# Fitting a helical minibinder to a DUF4124 protein

Hydrophobic side chains gain from being covered, while charged ones pay a price for losing their water. This site on a DUF4124 domain-containing protein from an unclassified Synechococcus presented both kinds together: phenylalanines on its strands, an exposed isoleucine and leucine, and a loop crowded with carboxylates. A 90-residue minibinder faced this mixed surface mainly with its first and fourth helices.

Target sequence: MLRSAIASSVSLLAIALANPLLTANAEETGLEHFWCEAKGTTTFTDAPGDQPATEKVDIRLMAMVNESNGNARIREPVDEDTWDPWGPWGAAIFDGEGVQLYQQILHTKTEVTIFRKSGKFYFLTSQSREFPKFLVTAQGACTRY

Starting binder sequence: MTEKEKKRNKLAAYKLKIMFFRLRDVDEIEEDDKKELKKLIDAAMADPASKKNMKAVAKQIKKIIAKASGELKDYLQRKLTEVQLHIGRI

Computed backbone of the complex, before any changes:
């Protein structure tokens, strides 16, 4: 119950909160909002020499990115309609359509990459200390809202 | 309990599992405190609908916060807030 009980993807009636009008989201230069969903795997390794245990995972997050000051932040879901509080603003790298948010919390590194025109989304979390280790990789898409 | 509530409860427990993996590498946290936290999170994973199990996790997080400083304390305070909000939804 197991690790494989990772929440299935939430249906995305996401448009509910979306974009009431035209391009209001670009109202402050560079500020953009994304709702993102990806599928991937989580891998756990408990001790040296152990076989890794791998589980499917669905990742959902919301992101705010602000190109005018080079910052971004994310939040994680509680359920299909409710979200945790926003995380802290952090520096992001803007390179063409790509936005990369890199976060290190303790010994865990998380990288979120959003391609703002294509909508492609990549999520990576890893822990590189001895053991136990975990790795999350996922890819999918974001929608502006 | 609805399917939405079941998924929410399982997700909350899973987030605590991920929190624990982040904390495992933190030498500042006493090993007995980590061991107790893992035990409580395992119980929450086994019965995600249990408000009692989530309250026990919150209490252990508070104990660790009391001994923590800097980034660790800030991180744990955010996680405690998330857990307490979740408890209110159960």
């Amino acid at each position: 119950m197991l690790r494989s009980a990772i929440a299935s993807s939430v249906s995305l009636l996401a448009i509910a909160l979306a974009n009431p009008l035209l391009t209001a989201n670009a109202e402050e230069t560079g500020l953009e909002h994304f709702w993102c969903e990806a599928k991937g795997t989580t891998t756990f390794t408990d001790a040296p020499g152990d076989q890794p245990a791998t589980e499917k995972v669905d990742i959902r997050l919301m992101a705010m990115v602000n190109e005018s000051n080079g910052n971004a932040r994310i939040r994680e879901p509680v359920d299909e309609d409710t979200w945790d509080p926003w995380g802290p603003w952090g520096a992001a790298i803007f390179d063409g359509e790509g936005v990369q948010l890199y976060q290190q919390i303790l010994h865990t590194k998380t990288e979120v990459t959003i391609f703002r025109k294509s909508g492609k989304f990549y999520f990576l979390t890893s822990q590189s200390r001895e053991f136990p280790k975990f790795l999350v990789t996922a890819q999918g898409a974001c929608t502006r809202y | 309990m609805t399917e939405k509530e079941k998924k929410r409860n399982k997700l909350a427990a899973y987030k605590l599992k991920i929190m624990f993996f982040r904390l495992r590498d933190v030498d500042e946290i006493e090993e007995d405190d980590k061991k107790e936290l893992k035990k409580l999170i395992d119980a929450a994973m086994a019965d995600p609908a249990s408000k009692k199990n989530m309250k026990a996790v919150a209490k252990q997080i508070k104990k660790i916060i009391a001994k923590a400083s800097g980034e660790l304390k800030d991180y744990l305070q955010r996680k405690l807030t998330e857990v307490q909000l979740h408890i209110g939804r159960i």

All structures and binding outcomes here were estimated by computation, and none was measured. Each candidate was made from, and compared with, the parent sequence, meaning the best design up to that point.

## The contact faces of helices 1 and 4

With Lys17Glu and Leu72Val, the binder was predicted to hold the target far more loosely. In the parent sequence, Lys17 on helix 1 lay against target Phe44, and Leu72 on helix 4 touched target Leu106. The candidate had no reliable bound structure. Reversing a charge near an acidic surface and shortening a hydrophobic side chain could each have hurt, but their effects could not be separated.

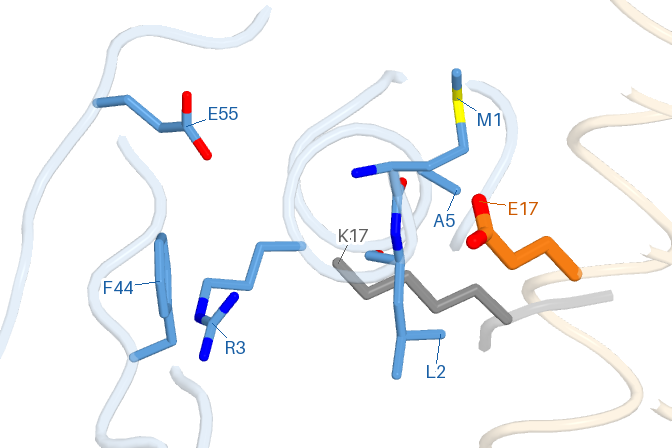
Lys17Glu, with the old side chain in gray, the new one in orange and target residues, including Phe44 and Glu55, in blue. Only one of the repeated predictions is pictured each time, with dashes for its possible hydrogen bonds; some don't hold up in repeat predictions, and the text doesn't count them.

With Lys7Leu and Tyr75Arg in place, modelled binding was much worse. Binder Lys7 on helix 1 had no consistent partner, whereas Tyr75 on helix 4 covered target Ile105 and Leu106. Placing a charge over those nonpolar side chains seemed the likelier problem, although the substitutions came together and the resulting complex was too uncertain to inspect.

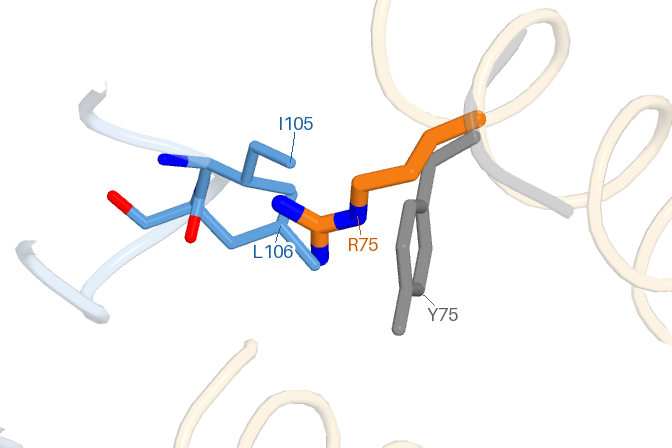
Tyr75Arg, laid onto the earlier design's pose, beside target Ile105 and Leu106.

Lys15Tyr sharply weakened predicted affinity. From helix 1, the binder's lysine had donated a hydrogen bond to the backbone of target Pro77 and formed a salt bridge with target Asp84. No dependable binding mode emerged with tyrosine, probably because a rigid, neutral ring was a poor replacement for a flexible cation beside the acidic loop.

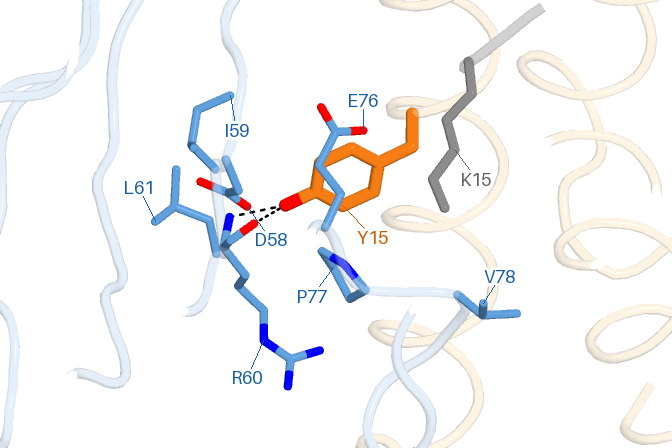
Lys15Tyr, with target residues including Arg60, Glu76, Pro77 and Val78.

Given Leu72Trp and Leu85Trp, the candidate was expected to fall far short of the parent sequence in binding. These helix 4 leucines had rested on target Leu106 and Pro85, respectively. Tryptophan kept the hydrophobic character but added considerable bulk, so crowding at either position was a possible cause. The binder could not be placed firmly enough to check.

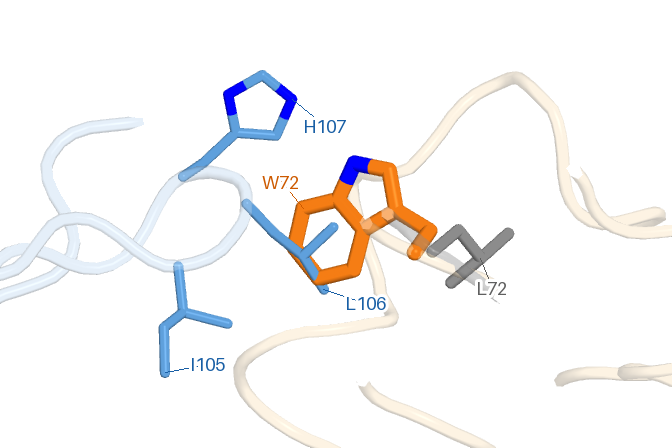
Leu72Trp, laid onto the earlier design's pose, near target Ile105, Leu106 and His107.

## The phenylalanine patch and its surroundings

Phe21Tyr was predicted to strengthen binding greatly. On helix 1, binder Phe21 had nestled against target Phe44, Pro132 and Phe134, with a backbone hydrogen bond to target Gln127. Tyrosine preserved all of this, touched target Lys133 and added a hydrogen bond to target Asp46. The likely advantage was a ring that still covered the nonpolar patch while its hydroxyl reached a carboxylate at the edge.

Elsewhere, binder Tyr14 settled against target Thr42, and binder Arg89 gained a salt bridge to target Asp79 and a hydrogen bond to Thr82. The start of helix 1 lost some packing on target Val78 and Asp79. This candidate became the parent sequence.

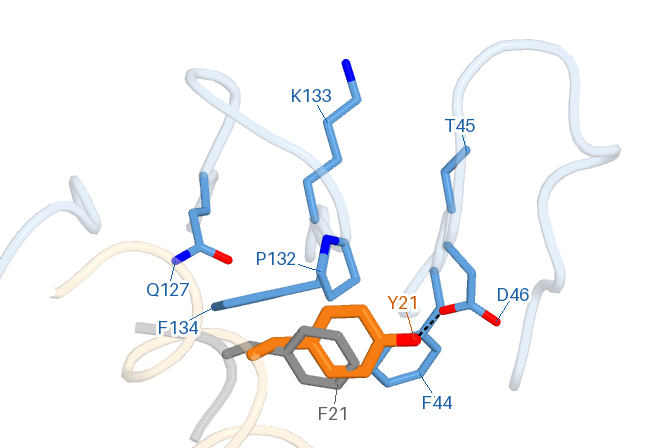
Phe21Tyr among target Phe44, Asp46, Gln127, Pro132, Lys133 and Phe134.

The computed effect of Arg78Leu on binding was strongly detrimental. Binder Arg78 on helix 4 had only grazed target Ile105, and leucine made no lasting contact. A hydrogen bond between binder Asp25 and target Gln127 also disappeared, but these small changes did not readily explain so large a drop.

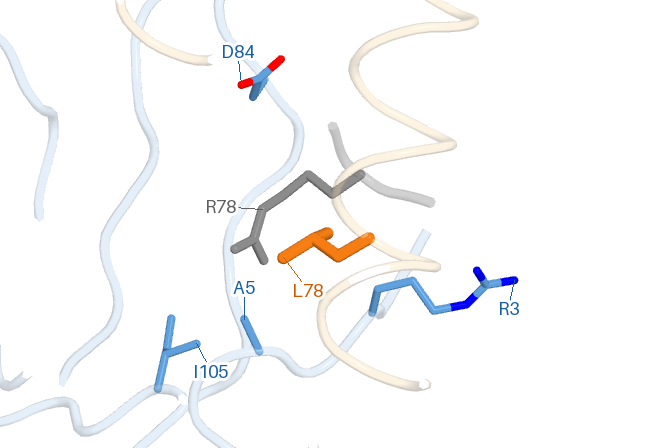
Arg78Leu, with target residues including Asp84 and Ile105.

Once Lys17Leu was introduced, the binder was expected to bind much more loosely. In this parent sequence, Lys17 both lay along target Phe44 and formed a salt bridge with target Glu55. The candidate gave no trustworthy complex. Leucine could imitate the hydrocarbon stem of lysine but not its charged tip, which suggested that the tip mattered.

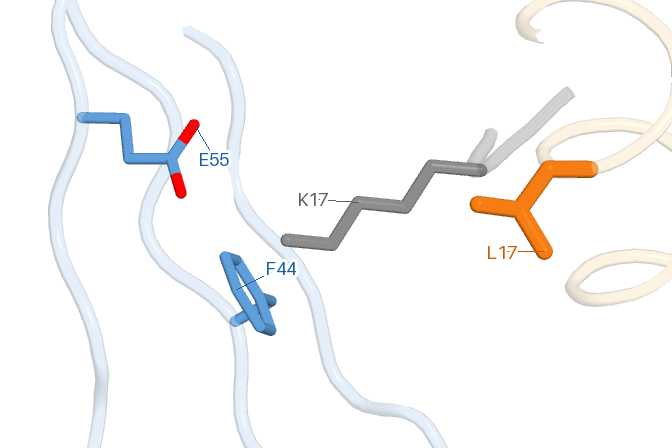
Lys17Leu beside target Phe44 and Glu55.

With Tyr21Gln in place, predicted binding was far worse, and the binder's position became uncertain. Glutamine could in principle still hydrogen-bond to target Asp46, but it had no ring to spread across target Phe44, Pro132 and Phe134. Taken together, the residues tried at binder position 21 suggested that a polar tip helped when it came with aromatic packing.

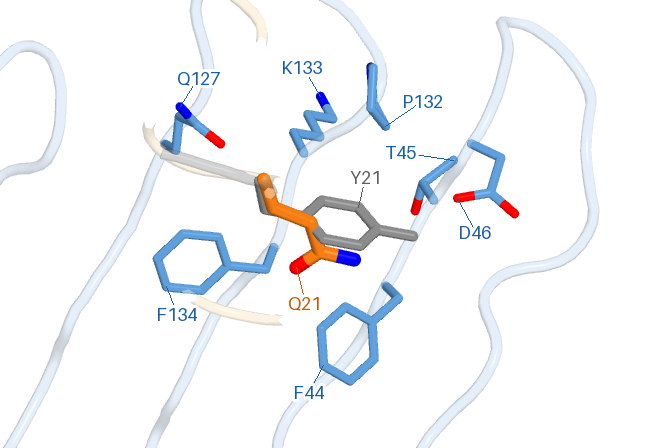
Tyr21Gln, laid onto the earlier design's pose, with target Phe44, Asp46, Pro132 and Phe134.

Arg22Asn together with Tyr75Trp greatly weakened computed affinity. Binder Arg22 on helix 1 had hydrogen-bonded to target Thr108 and leaned on both it and Phe134, while binder Tyr75 covered target Ile105 and Leu106. Asparagine may have been too short or tryptophan too large, but neither was tested alone, and no convincing bound arrangement was found.

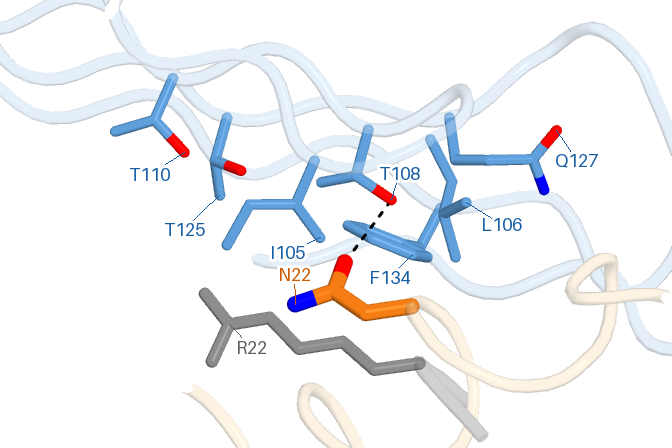
Arg22Asn, with target residues including Ile105, Thr108 and Phe134.

## The acidic loop

Given Arg89Lys, the candidate was expected to surpass the parent sequence in binding. Near the end of helix 4, binder Arg89 had formed a salt bridge with target Asp79 and a hydrogen bond with target Thr82. Lysine retained both and also packed against Asp79, perhaps because its compact charged group fitted the loop more easily than the broad guanidinium of arginine. It was carried forward alongside Phe21Tyr.

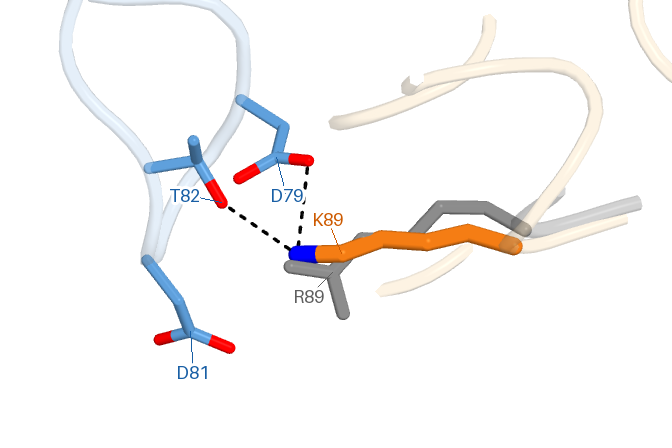
Arg89Lys beside target Asp79, Asp81 and Thr82.

Lys15Met was predicted to weaken binding severely, and it left the complex poorly defined. In this parent sequence, binder Lys15 hydrogen-bonded to the backbone of target Pro77 without the earlier salt bridge. Methionine offered a similar shape but no charge or side-chain donor. Read alongside Lys15Tyr, this pointed to the ammonium group as the useful feature.

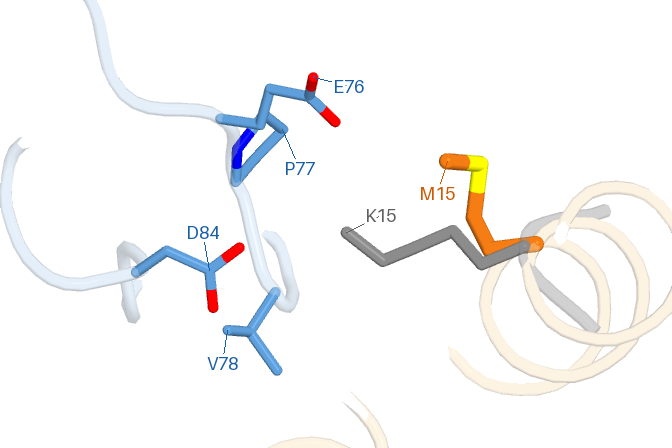
Lys15Met, laid onto the earlier design's pose, near target Glu76, Pro77, Val78 and Asp84.

## Around target Leu106 and Thr108

The modelled effect of Asp27Leu and Glu71Asp on binding was highly unfavorable. Asp27, in the binder loop after helix 1, had paired with target Arg129. Glu71 on binder helix 4 had touched target Leu106 and hydrogen-bonded to its backbone. One substitution removed a charge and the other shortened a carboxylate's reach. Either could have contributed, and there was no reliable structure to consult.

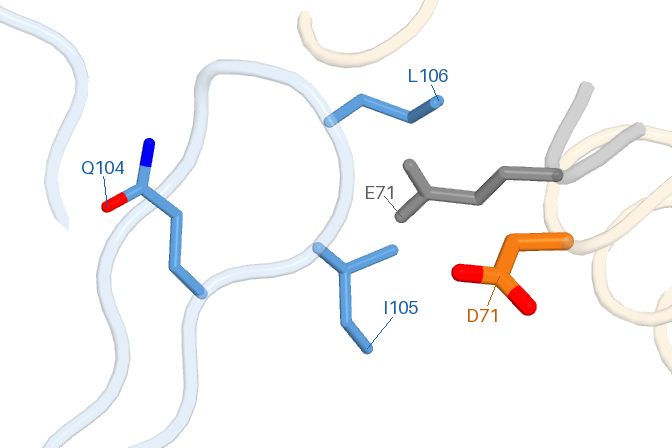
Glu71Asp beside target Gln104, Ile105 and Leu106.

With Arg22His, the binder was predicted to hold the target more loosely. Histidine kept the arginine's packing against target Thr108 and Phe134 and made a hydrogen bond to Thr108. Binder Glu71 gained contact with target Ile105, while binder Asp25 and Glu82 lost their packing on target Arg129 and Val78, respectively. This mixed exchange gave no clear reason for the decline.

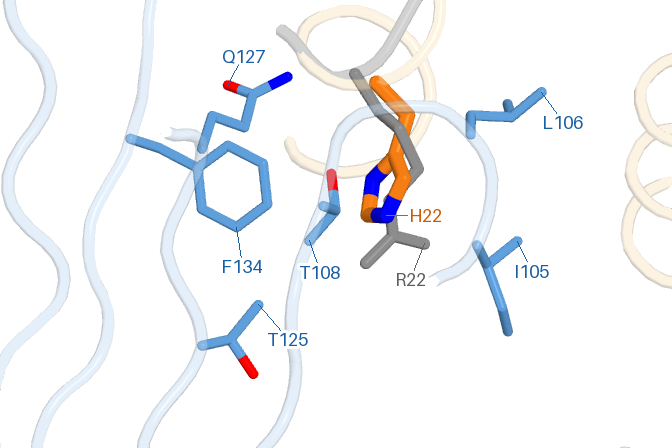
Arg22His, with target residues including Ile105, Thr108, Gln127 and Phe134.

With Ile18Val and Glu71Phe in place, computed binding was worse. On helix 1, valine still reached target Phe44 and Phe134, as isoleucine had. Binder Phe71, however, lost the glutamate's packing and hydrogen bond at target Leu106 and found no stable partner. Binder Arg22 gained contact with target Ile105, but binder Leu72 left Leu106, and the salt bridges from binder Lys4 and Asp27 to target Asp81 and Arg129 vanished. The contacts cast more suspicion on position 71, without isolating it.

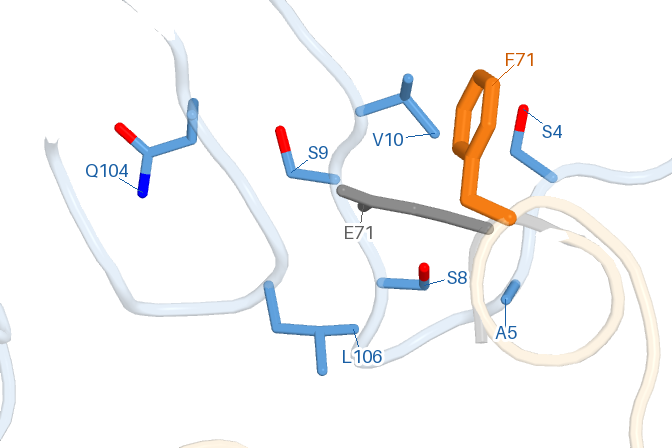
Glu71Phe, with target residues including Gln104 and Leu106.

Val26Ile and Tyr75Ile lowered predicted affinity by a wide margin. Val26 in the binder loop had touched target Leu106, and binder Tyr75 had spanned target Ile105 and Leu106. The new contacts could not be established. Arginine, tryptophan and isoleucine at position 75 had all appeared in much poorer candidates, suggesting a preference for tyrosine's shape, although each came with another substitution.

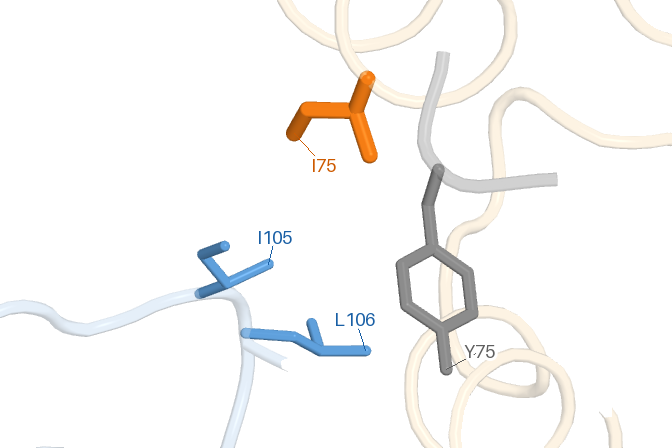
Tyr75Ile beside target Ile105 and Leu106.

## The polar edges of the site

Given Lys89Ala, the candidate was expected to bind far less well than the parent sequence. Alanine merely brushed target Val78 and Asp79, giving up the salt bridge to Asp79 and the hydrogen bond to Thr82. Other contacts shifted both ways, including a restored salt bridge from binder Lys15 to target Asp84 and a lost one from binder Asp27 to target Arg129. Position 89 appeared to need a positive charge on a side chain long enough to reach the loop.

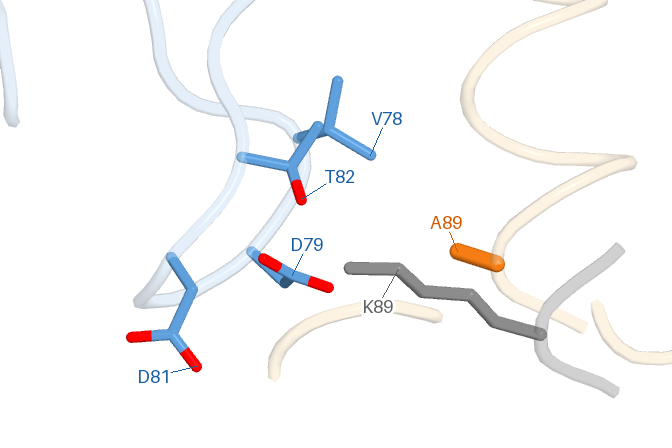
Lys89Ala near target Val78, Asp79, Asp81 and Thr82.

Arg24Leu was predicted to weaken binding greatly. Near the end of helix 1, binder Arg24 had rested on target Pro132 and formed a salt bridge with target Asp46. The candidate yielded no credible placement. Leucine might have suited the proline, but it could offer nothing to the carboxylate, a plausible source of the loss.

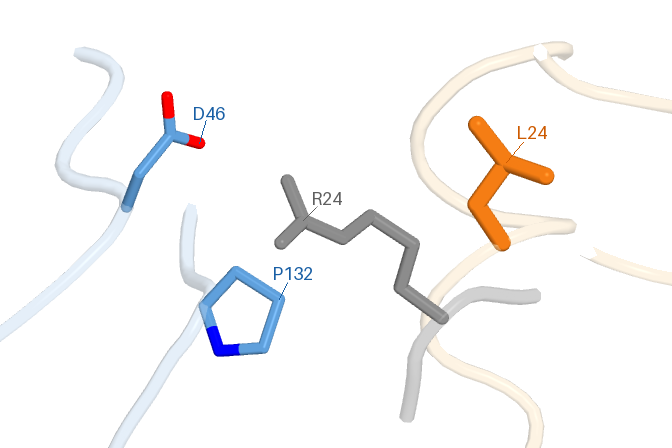
Arg24Leu, laid onto the earlier design's pose, with target Asp46 and Pro132.

The predicted effect of Arg8Asn and Asp25His on binding was favorable. Early in helix 1, binder Arg8 had touched target Asp79. Asparagine kept that contact, lay against target Glu80 and hydrogen-bonded to its backbone. At the far end of the helix, binder Asp25 had rested on target His107 and Arg129. Histidine kept His107 and exchanged Arg129 for target Gln127, Glu130, Phe131 and Pro132, hydrogen-bonding to Gln127 and to the backbones of Glu130 and Pro132.

Binder Lys4 and Lys7 gained packing on the acidic loop, while binder Val26 and Leu72 left target Leu106 and binder Asp27 lost its salt bridge. A ring able both to pack and to hydrogen-bond plausibly suited position 25, but the gain could be assigned only to the pair. Both substitutions were kept.

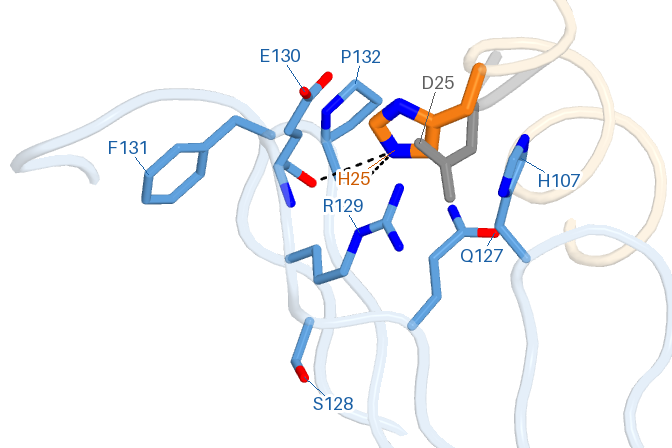
Asp25His among target His107, Gln127, Arg129, Glu130, Phe131 and Pro132.

## The whole interface

The best design combined Arg8Asn, Phe21Tyr, Asp25His and Arg89Lys. Its interface was modelled with confidence, and it was predicted to bind far better than the starting design.

Final binder sequence: MTEKEKKNNKLAAYKLKIMFYRLRHVDEIEEDDKKELKKLIDAAMADPASKKNMKAVAKQIKKIIAKASGELKDYLQRKLTEVQLHIGKI

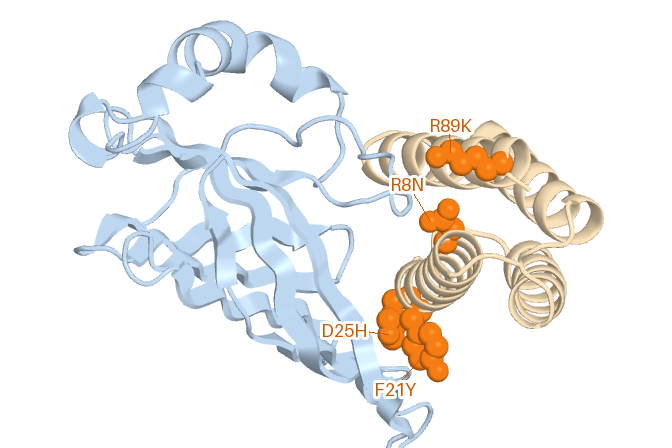
The whole final complex, with the target in pale blue, the binder in pale orange and the side chains that differ from the start as orange spheres.

At the center, the predictions favored tyrosine at binder position 21, with its ring on target Phe44, Pro132 and Phe134 and its hydroxyl toward Asp46. Binder Ile18 and Arg22 supported that patch. At target Leu106, the favored designs kept binder Tyr75 for packing and Glu71 for a hydrogen bond to the target's backbone, although the evidence for these and for Ile18 came only from paired substitutions.

Around the center, the predictions favored long, positive binder side chains: Lys15 at the backbone of target Pro77, Lys17 between target Phe44 and Glu55, Arg24 by target Pro132, and Lys89 at target Asp79 and Thr82. As a pair, binder Asn8 and His25 were preferred toward the ends of helix 1, where they hydrogen-bonded to the backbone of target loops.

The changes to avoid were replacing those positive side chains with uncharged ones, removing the ring at position 21 and, less certainly, resizing the packing residues of helix 4. Even binder Arg78, with very little visible contact, could not be exchanged for leucine without a large predicted cost.